The target is a DUF559 domain-containing protein from Rothia.

Target sequence: MQTGRNCRKVRNAATHISPLTESAGESYTRLLLDELALDYQEQVSLYIDGYHYRVDFMLKKYSTIIEFDGRLKRTDYGASDEVIERERYREKALQNAGWRVFRVNWDLVVRRPEECKTQLLRFLGYRHPH

Starting antibody Fv, with heavy and light chains each numbered sequentially: VH: EVQLVESGGGLIQPGGSLRLSCAASGLTFSTSMFSWVRQAPGKGLEWVSVILVDGKAFYADSVKGRFTISRDNSKNTLYLQMNSLRAEDTAVYYCARYEGYFDSWGQGTLVTVSS VL: DIQMTQSPSSLSASVGDRVTITCQASQDVDDMLNWYQQKPGKAPKLLIYDADKLQTGVPSRFSGSGSGTDFTFTISSLQPEDIATYYCQQGISAPLTFGQGTRLEIK

Here is the predicted structure of the unmutated complex.
Amino acid sequence: MQTGRNCRKVRNAATHISPLTESAGESYTRLLLDELALDYQEQVSLYIDGYHYRVDFMLKKYSTIIEFDGRLKRTDYGASDEVIERERYREKALQNAGWRVFRVNWDLVVRRPEECKTQLLRFLGYRHPH
Amino acid sequence: EVQLVESGGGLIQPGGSLRLSCAASGLTFSTSMFSWVRQAPGKGLEWVSVILVDGKAFYADSVKGRFTISRDNSKNTLYLQMNSLRAEDTAVYYCARYEGYFDSWGQGTLVTVSS
Amino acid sequence: DIQMTQSPSSLSASVGDRVTITCQASQDVDDMLNWYQQKPGKAPKLLIYDADKLQTGVPSRFSGSGSGTDFTFTISSLQPEDIATYYCQQGISAPLTFGQGTRLEIK
Repeated sequence: MQTGRNCRKVRNAATHISPLTESAGESYTRLLLDELALDYQEQVSLYIDGYHYRVDFMLKKYSTIIEFDGRLKRTDYGASDEVIERERYREKALQNAGWRVFRVNWDLVVRRPEECKTQLLRFLGYRHPH
Repeated sequence: EVQLVESGGGLIQPGGSLRLSCAASGLTFSTSMFSWVRQAPGKGLEWVSVILVDGKAFYADSVKGRFTISRDNSKNTLYLQMNSLRAEDTAVYYCARYEGYFDSWGQGTLVTVSS
Repeated sequence: DIQMTQSPSSLSASVGDRVTITCQASQDVDDMLNWYQQKPGKAPKLLIYDADKLQTGVPSRFSGSGSGTDFTFTISSLQPEDIATYYCQQGISAPLTFGQGTRLEIK
């Protein structure tokens, strides 16, 4: 993801979110999980096929990882093609290891938290959000 | 309707301290992020600080170590503790709600730092 | 820090004119670029957020465009009440920097 810079579609900033937006996204996600009374761990290290992965939130009960995506859209090319491939490989590795991945972005978790709750609960298999 | 009302500004000598308050209404305070933004007389806008929903804060380099942003969710109030004030801190101080942009602003409170 | 440079610093235009202000960021800010209007003696008011989204209640003559580092703010037909100073501001990274402002006057 993450973007146009020299008329290139490459979003080499896809993996480079600011400390502010990363912290805000994490803080809102934590608040959302607490409001839903879900058990979670933060910043969990996983070792898959000899590679180390750190995930933002892990809901063990649901085999689910929640990650904040600091970019609204991802379109990457060139040197950022390597970054895009690494992110796709990372997500595939998590999925192959049995983890479901729920991604939240700024607009959803910061600006539309009730919709974010609804989407998360549906993803986790609830019929109606509380 | 969102309302933000700043108070606590005034005249202070260099080296002094002031605490600004921003009373908020018409919003859910505990799930909002807030910022202080200042404007020296005749000058542009300068961001000062932001506080997140969990209390983590960020500061402009010009105020780090001297200013502390805080929040009291039970009172729907944002604070800015300003210590070791300098002449260049003279400005109108606005509080604003932050969501990646500043969508609601107070009317500001004037801080004058002068001998 | 991300520096925000507006152009021009001031301009005069007639009622009905199309007005364009540009903003350049020193680093990629994606689309988290906002535009504010400030009238003398008043607090700033958000007009455009995330580069091109119009804030609720803001007249449709105001618009924005751009991404990355180069952004444009447009008033399609200048009205007398649009006399103000306009600021761009990036919302992605602390410090949340503003442009130096563009003072708009009516001829």

All structures and binding outcomes here are computed predictions, not assay results.

Problem: What do heavy T31P in CDR-H1 and heavy V53T in CDR-H2 do to the starting design, the first template?

Solution: Predicted affinity is lower. Heavy Pro31 keeps the backbone hydrogen bond to target Tyr28, and heavy Thr53 gains a hydrogen bond to target Ser27, but both positions lose target Leu31. Heavy Asp54 and Lys56 also lose hydrogen bonds. Uncovering the leucine may contribute. The template stays.

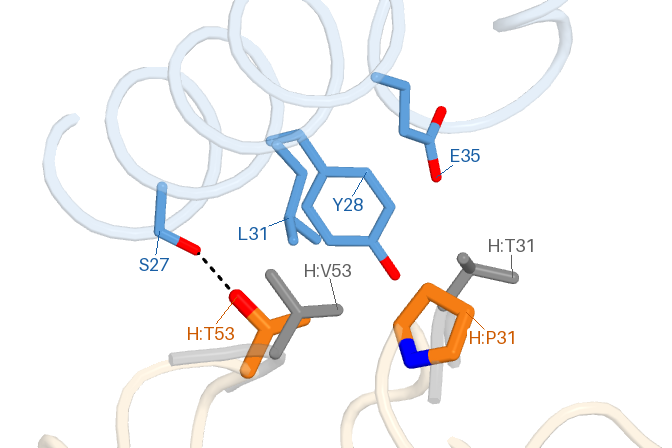
Heavy T31P and V53T near target Ser27, Tyr28 and Leu31, with old side chains gray, new ones orange and target residues blue. Here and below, any dashes link polar atoms that lie close in one sampled model; a bond that most other predictions lack is treated as absent in the text.

Problem: How does heavy Y101D in CDR-H3 fare with light D28S and D30Q in CDR-L1?

Solution: The combination is expected to hurt. Heavy Tyr101 rests against target Arg111, and aspartate replaces that contact with a salt bridge. The light positions, peripheral before, only graze target Asp76. These contacts do not explain the loss, and the swaps are dropped.

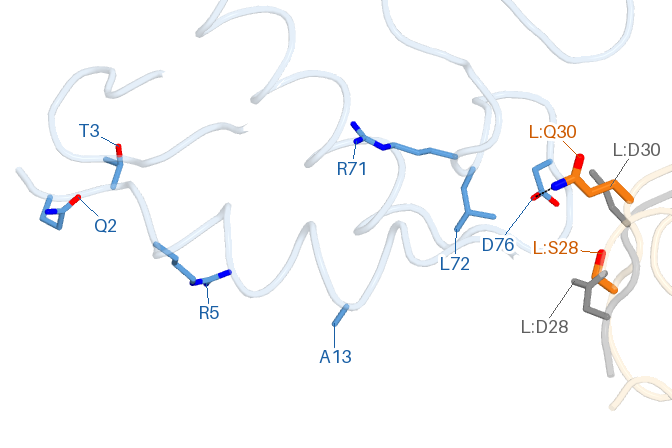
Light D28S and D30Q with target Arg71, Leu72 and Asp76.

Problem: What follows from heavy Y101L with light D31Q in CDR-L1?

Solution: Predicted affinity falls, so the template stands. Heavy Leu101 still lies against target Arg111, and light Gln31 reaches target Lys73 where aspartate had no steady partner. Heavy Lys56 loses its packing with target Ser23. Leucine may suit arginine less well than an aromatic ring does, but neither swap is isolated.

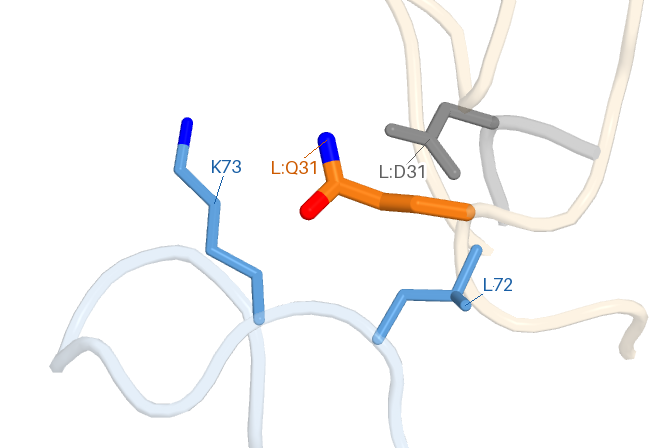
Light D31Q beside target Leu72 and Lys73.

Problem: What happens with light M32R alone, in CDR-L1?

Solution: This swap is expected to help. Methionine lies against target Trp106, whereas arginine forms a salt bridge with target Asp107. Light Asp30 also gains contact with target Leu72 and Lys73, and light Ile92 a backbone hydrogen bond to target Thr21. These gains apparently outweigh the like charge of nearby target Arg111. Light Arg32 joins the template.

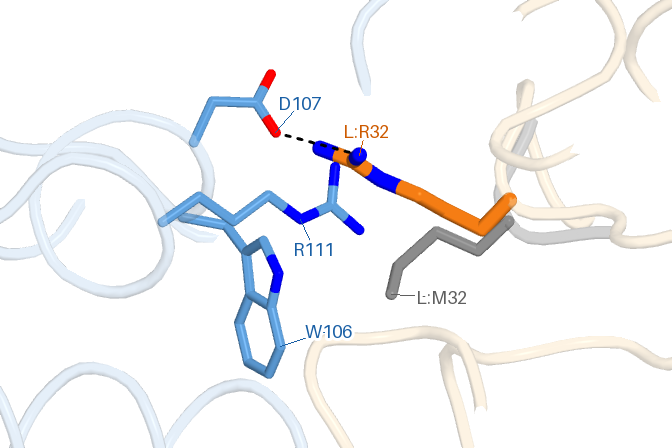
Light M32R with target Trp106, Asp107 and Arg111.

Problem: What is the effect of heavy L52F in CDR-H2?

Solution: Predicted affinity is lower. Leucine sits against target Ser23 and Ala24, and phenylalanine adds target Leu20 and Ser27. However, the pose shifts: heavy Thr31 leaves target Leu31, and heavy Phe58 leaves target Pro19 and Ser23. The ring seems too bulky to fit against this helix without displacing its neighbors. The template keeps leucine.

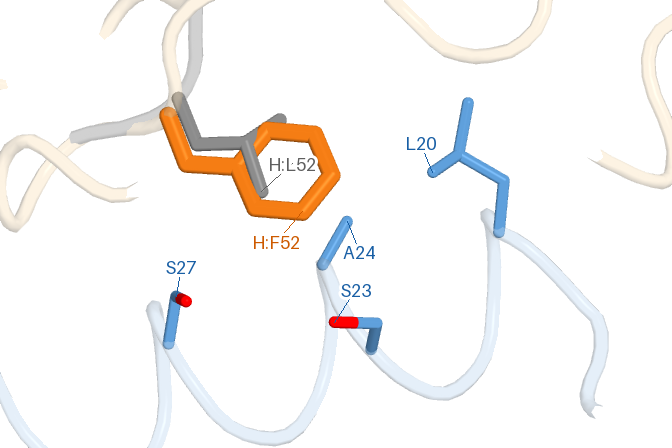
Heavy L52F with target Leu20, Ser23, Ala24 and Ser27.

Problem: How does a trial of heavy S32G in CDR-H1 with heavy Y98E and Y101L in CDR-H3 turn out?

Solution: It is expected to hurt greatly and is discarded. The antibody adopts a different pose. Heavy Tyr98 contacts target Leu20 and Trp106, but glutamate instead hydrogen-bonds to target Tyr47. Heavy Leu101 leaves target Arg111 and skims target Arg54, while heavy Gly32 loses serine's faint contact with target Tyr28. Putting a charge between hydrophobic residues is a plausible cause, though untested alone.

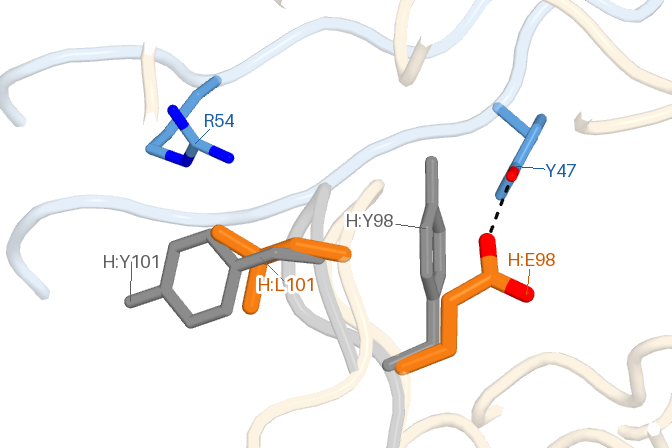
Heavy Y98E and Y101L with target Tyr47 and Arg54, the old binder laid onto the new pose.

Problem: What does heavy F58N do in CDR-H2?

Solution: Predicted affinity is far lower, and the antibody can no longer be placed reliably. Phenylalanine covers target Pro19, Leu20 and Ser23, a largely nonpolar surface that small, polar asparagine presumably cannot match. This single swap marks the ring as important, and the template retains it.

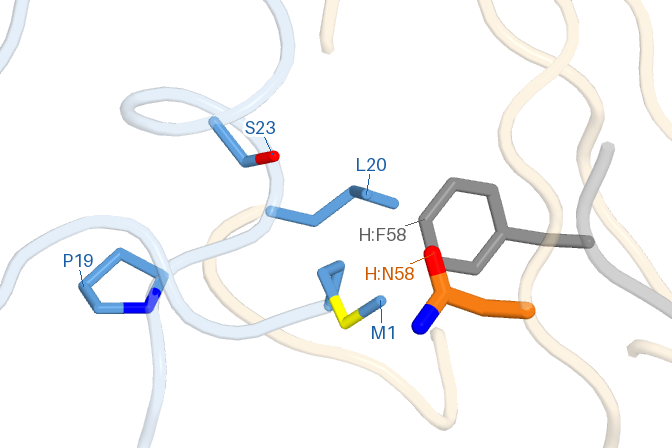
Heavy F58N with target Pro19, Leu20 and Ser23.

Problem: What comes of heavy Y98R and E99D together in CDR-H3?

Solution: The pair is expected to hurt badly, leaving no trustworthy pose. In the template, heavy Tyr98 spans target Leu20 and Trp106, while the backbone of heavy Glu99 hydrogen-bonds to target Trp106 and Arg111. Backbone bonds need no particular side chain, so replacing the ring with a charge is the likelier culprit. Neither swap is kept.

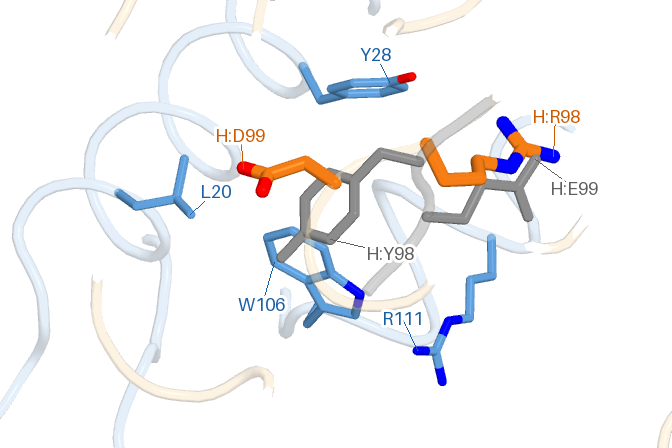
Heavy Y98R and E99D laid onto the template's pose, with target Leu20, Tyr28, Trp106 and Arg111.

Problem: How do heavy L52F and V53I fare with heavy G100S in CDR-H3?

Solution: Predicted affinity drops sharply, and the binding mode becomes uncertain. In the template, heavy Leu52 and Val53 line the target helix from Ser23 to Leu31, and heavy Gly100 lies just within reach of target Trp106 and Arg111. L52F is already unfavorable alone; the other swaps' shares cannot be separated. The template is unchanged.

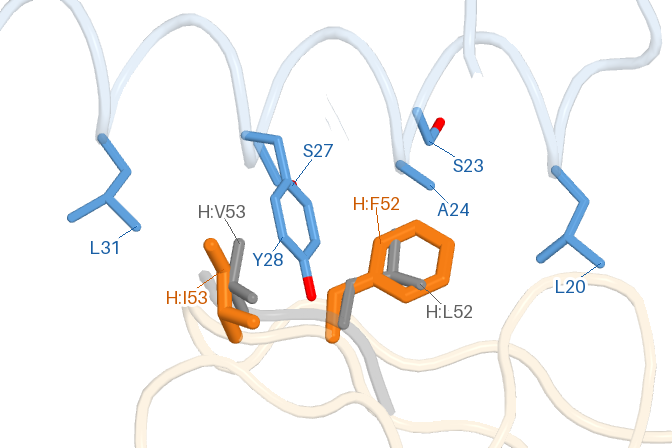
Heavy L52F and V53I with target Ser23, Ala24, Ser27 and Tyr28.

Problem: What about heavy K56P in CDR-H2 with heavy G100L?

Solution: These swaps are expected to hurt. Proline loses lysine's faint contact with target Ser23, and leucine only brushes target Arg111, no longer reaching target Trp106. Light Asp30 trades target Leu72 and Lys73 for Arg74. Adding proline or removing glycine can strain a loop, which might account for the result. Both are set aside.

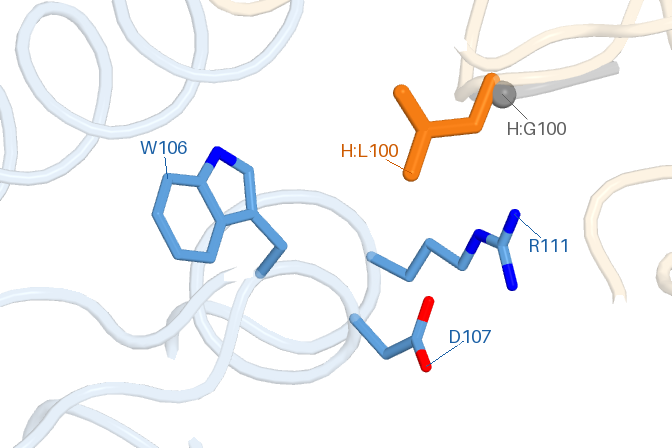
Heavy G100L near target Trp106, Asp107 and Arg111.

Problem: What happens with heavy V53L, light R32F and, in CDR-L3, light S93V?

Solution: Predicted affinity is much lower, and the template holds. The pose shifts, leaving all three new residues without steady partners. Gone are the contacts of heavy Val53 with target Ser27, Tyr28 and Leu31, the salt bridge from light Arg32 to target Asp107, and the marginal contacts of light Ser93. Losing that bridge probably contributes, given its earlier benefit.

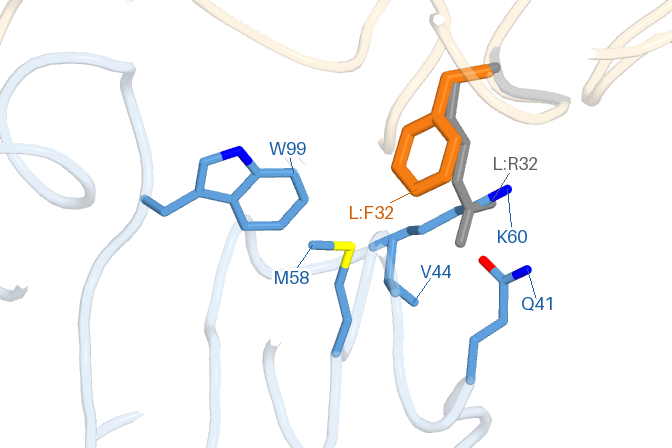
Light R32F with target Gln41, Val44, Met58, Lys60 and Trp99, the old binder laid onto the new pose.

Problem: Where do heavy E99D and light S93A lead?

Solution: Predicted affinity is about the same, so the template remains. Heavy Asp99 keeps the backbone bond to target Arg111 and adds a salt bridge to it, but loses the bond to target Trp106. Light Ala93, like serine, hardly meets target Ser18 and Leu20. Heavy Tyr98 loses target Leu20, so gains and losses may cancel. Tolerance of E99D here strengthens the earlier suspicion of Y98R.

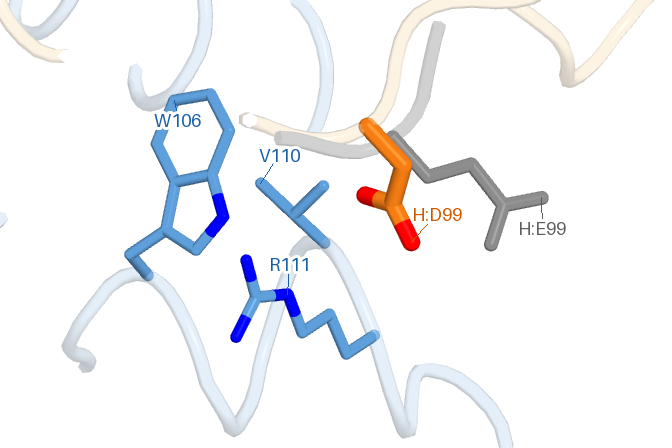
Heavy E99D with target Trp106, Val110 and Arg111.

Problem: What results from heavy M33I in CDR-H1 with light D28Y?

Solution: The pair is expected to hurt severely and is not kept. Heavy Met33 reaches target Ala24, Tyr28 and Trp106; shorter, branched isoleucine retains only Tyr28. Heavy Tyr98 also loses target Leu20. Light Tyr28 spreads over target Leu72, Arg74, Asp76 and Tyr77, where aspartate made little contact. Gains at the rim apparently cannot repay losses in the center.

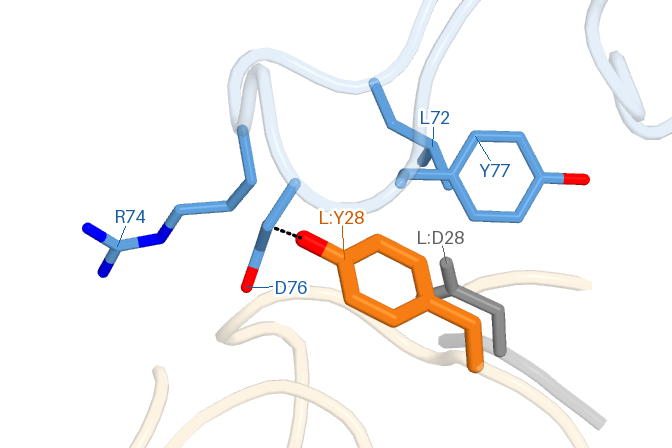
Light D28Y with target Leu72, Arg74, Asp76 and Tyr77.

Problem: How does heavy V53I fare with heavy E99K?

Solution: Predicted affinity is higher, and both swaps enter the template. Isoleucine keeps valine's contacts with target Ser27, Tyr28 and Leu31, perhaps filling the space better. Lysine preserves the backbone bonds to target Trp106 and Arg111 despite the reversed charge. Heavy Leu52 gains target Leu20, although heavy Asp54 loses its salt bridge to target Arg30 and heavy Phe58 loses target Ser23. Neither swap can be credited alone.

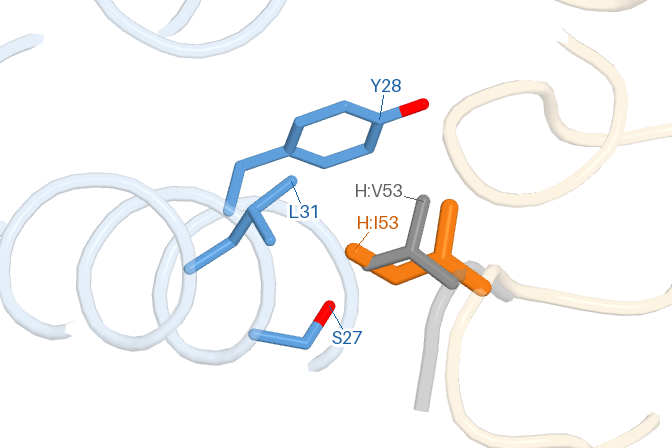
Heavy V53I with target Ser27, Tyr28 and Leu31.

Problem: What do heavy Y101E, light framework Y49R and light D50Q in CDR-L2 do together?

Solution: They are expected to help, and all three are carried forward. Light Asp50 pairs with target Arg111 but sits near the like charge of target Asp107; glutamine hydrogen-bonds to Asp107 instead. Heavy Glu101 replaces tyrosine's packing with a salt bridge to target Arg111. Light Arg49 also contacts that arginine, despite their shared charge, where tyrosine had no steady partner. Relieving repulsion while keeping a bridge may explain the gain.

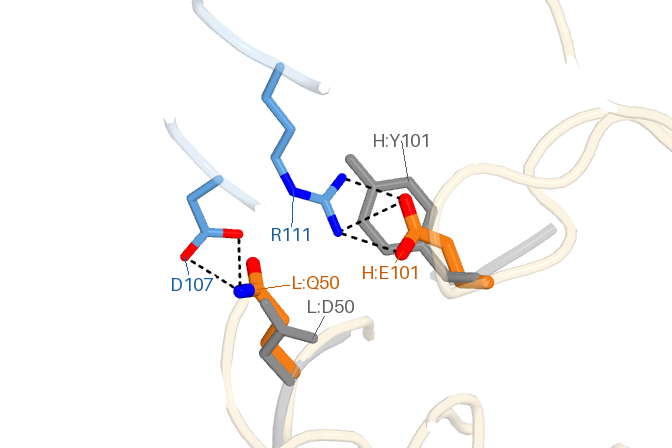
Light D50Q and heavy Y101E with target Asp107 and Arg111.

Problem: What follows from heavy L52W with light R49Y and Q50D?

Solution: Predicted affinity is far lower, and the template stays. Heavy Trp52 keeps target Leu20 and Ala24 but loses Ser23, while heavy Met33, Phe58 and Tyr98 lose target Ala24, Pro19 and Leu20, respectively. Light Tyr49 still contacts target Arg111, and light Asp50 trades the hydrogen bond to target Asp107 for a bridge to Arg111. Crowding by the large ring is plausible, but the light reversals may share responsibility.

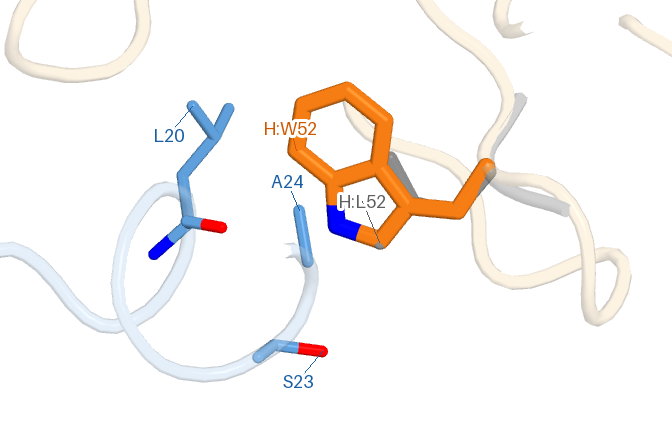
Heavy L52W with target Leu20, Ser23 and Ala24.

The best design carries heavy V53I, E99K and Y101E with light M32R, Y49R and D50Q. Its modelled interface is confident, and its predicted affinity is far higher than at the start.

Final sequence: VH: EVQLVESGGGLIQPGGSLRLSCAASGLTFSTSMFSWVRQAPGKGLEWVSVILIDGKAFYADSVKGRFTISRDNSKNTLYLQMNSLRAEDTAVYYCARYKGEFDSWGQGTLVTVSS VL: DIQMTQSPSSLSASVGDRVTITCQASQDVDDRLNWYQQKPGKAPKLLIRQADKLQTGVPSRFSGSGSGTDFTFTISSLQPEDIATYYCQQGISAPLTFGQGTRLEIK

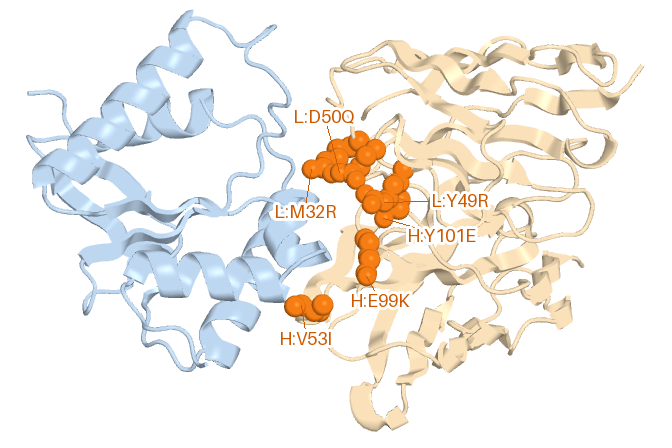
The final complex, with the target pale blue, the binder pale orange and changed side chains as orange spheres.

The predictions favor close hydrophobic cover of target Pro19, Leu20, Ala24, Tyr28, Leu31 and Trp106. That means aromatic rings at heavy 58 and 98, flexible methionine at heavy 33, leucine at heavy 52 and isoleucine or valine at heavy 53, with light Ala94 and Leu96 also against target Leu20. Heavy 99 binds through its backbone and tolerates either charge.

At target Asp107 and Arg111, the predictions favor arginine at light 32 and, as a set, glutamine at light 50, arginine at light 49 and glutamate at heavy 101. They disfavor large rings at heavy 52, a small polar residue at heavy 58, and combinations that charge heavy 98 or gain rim contacts at the center's expense.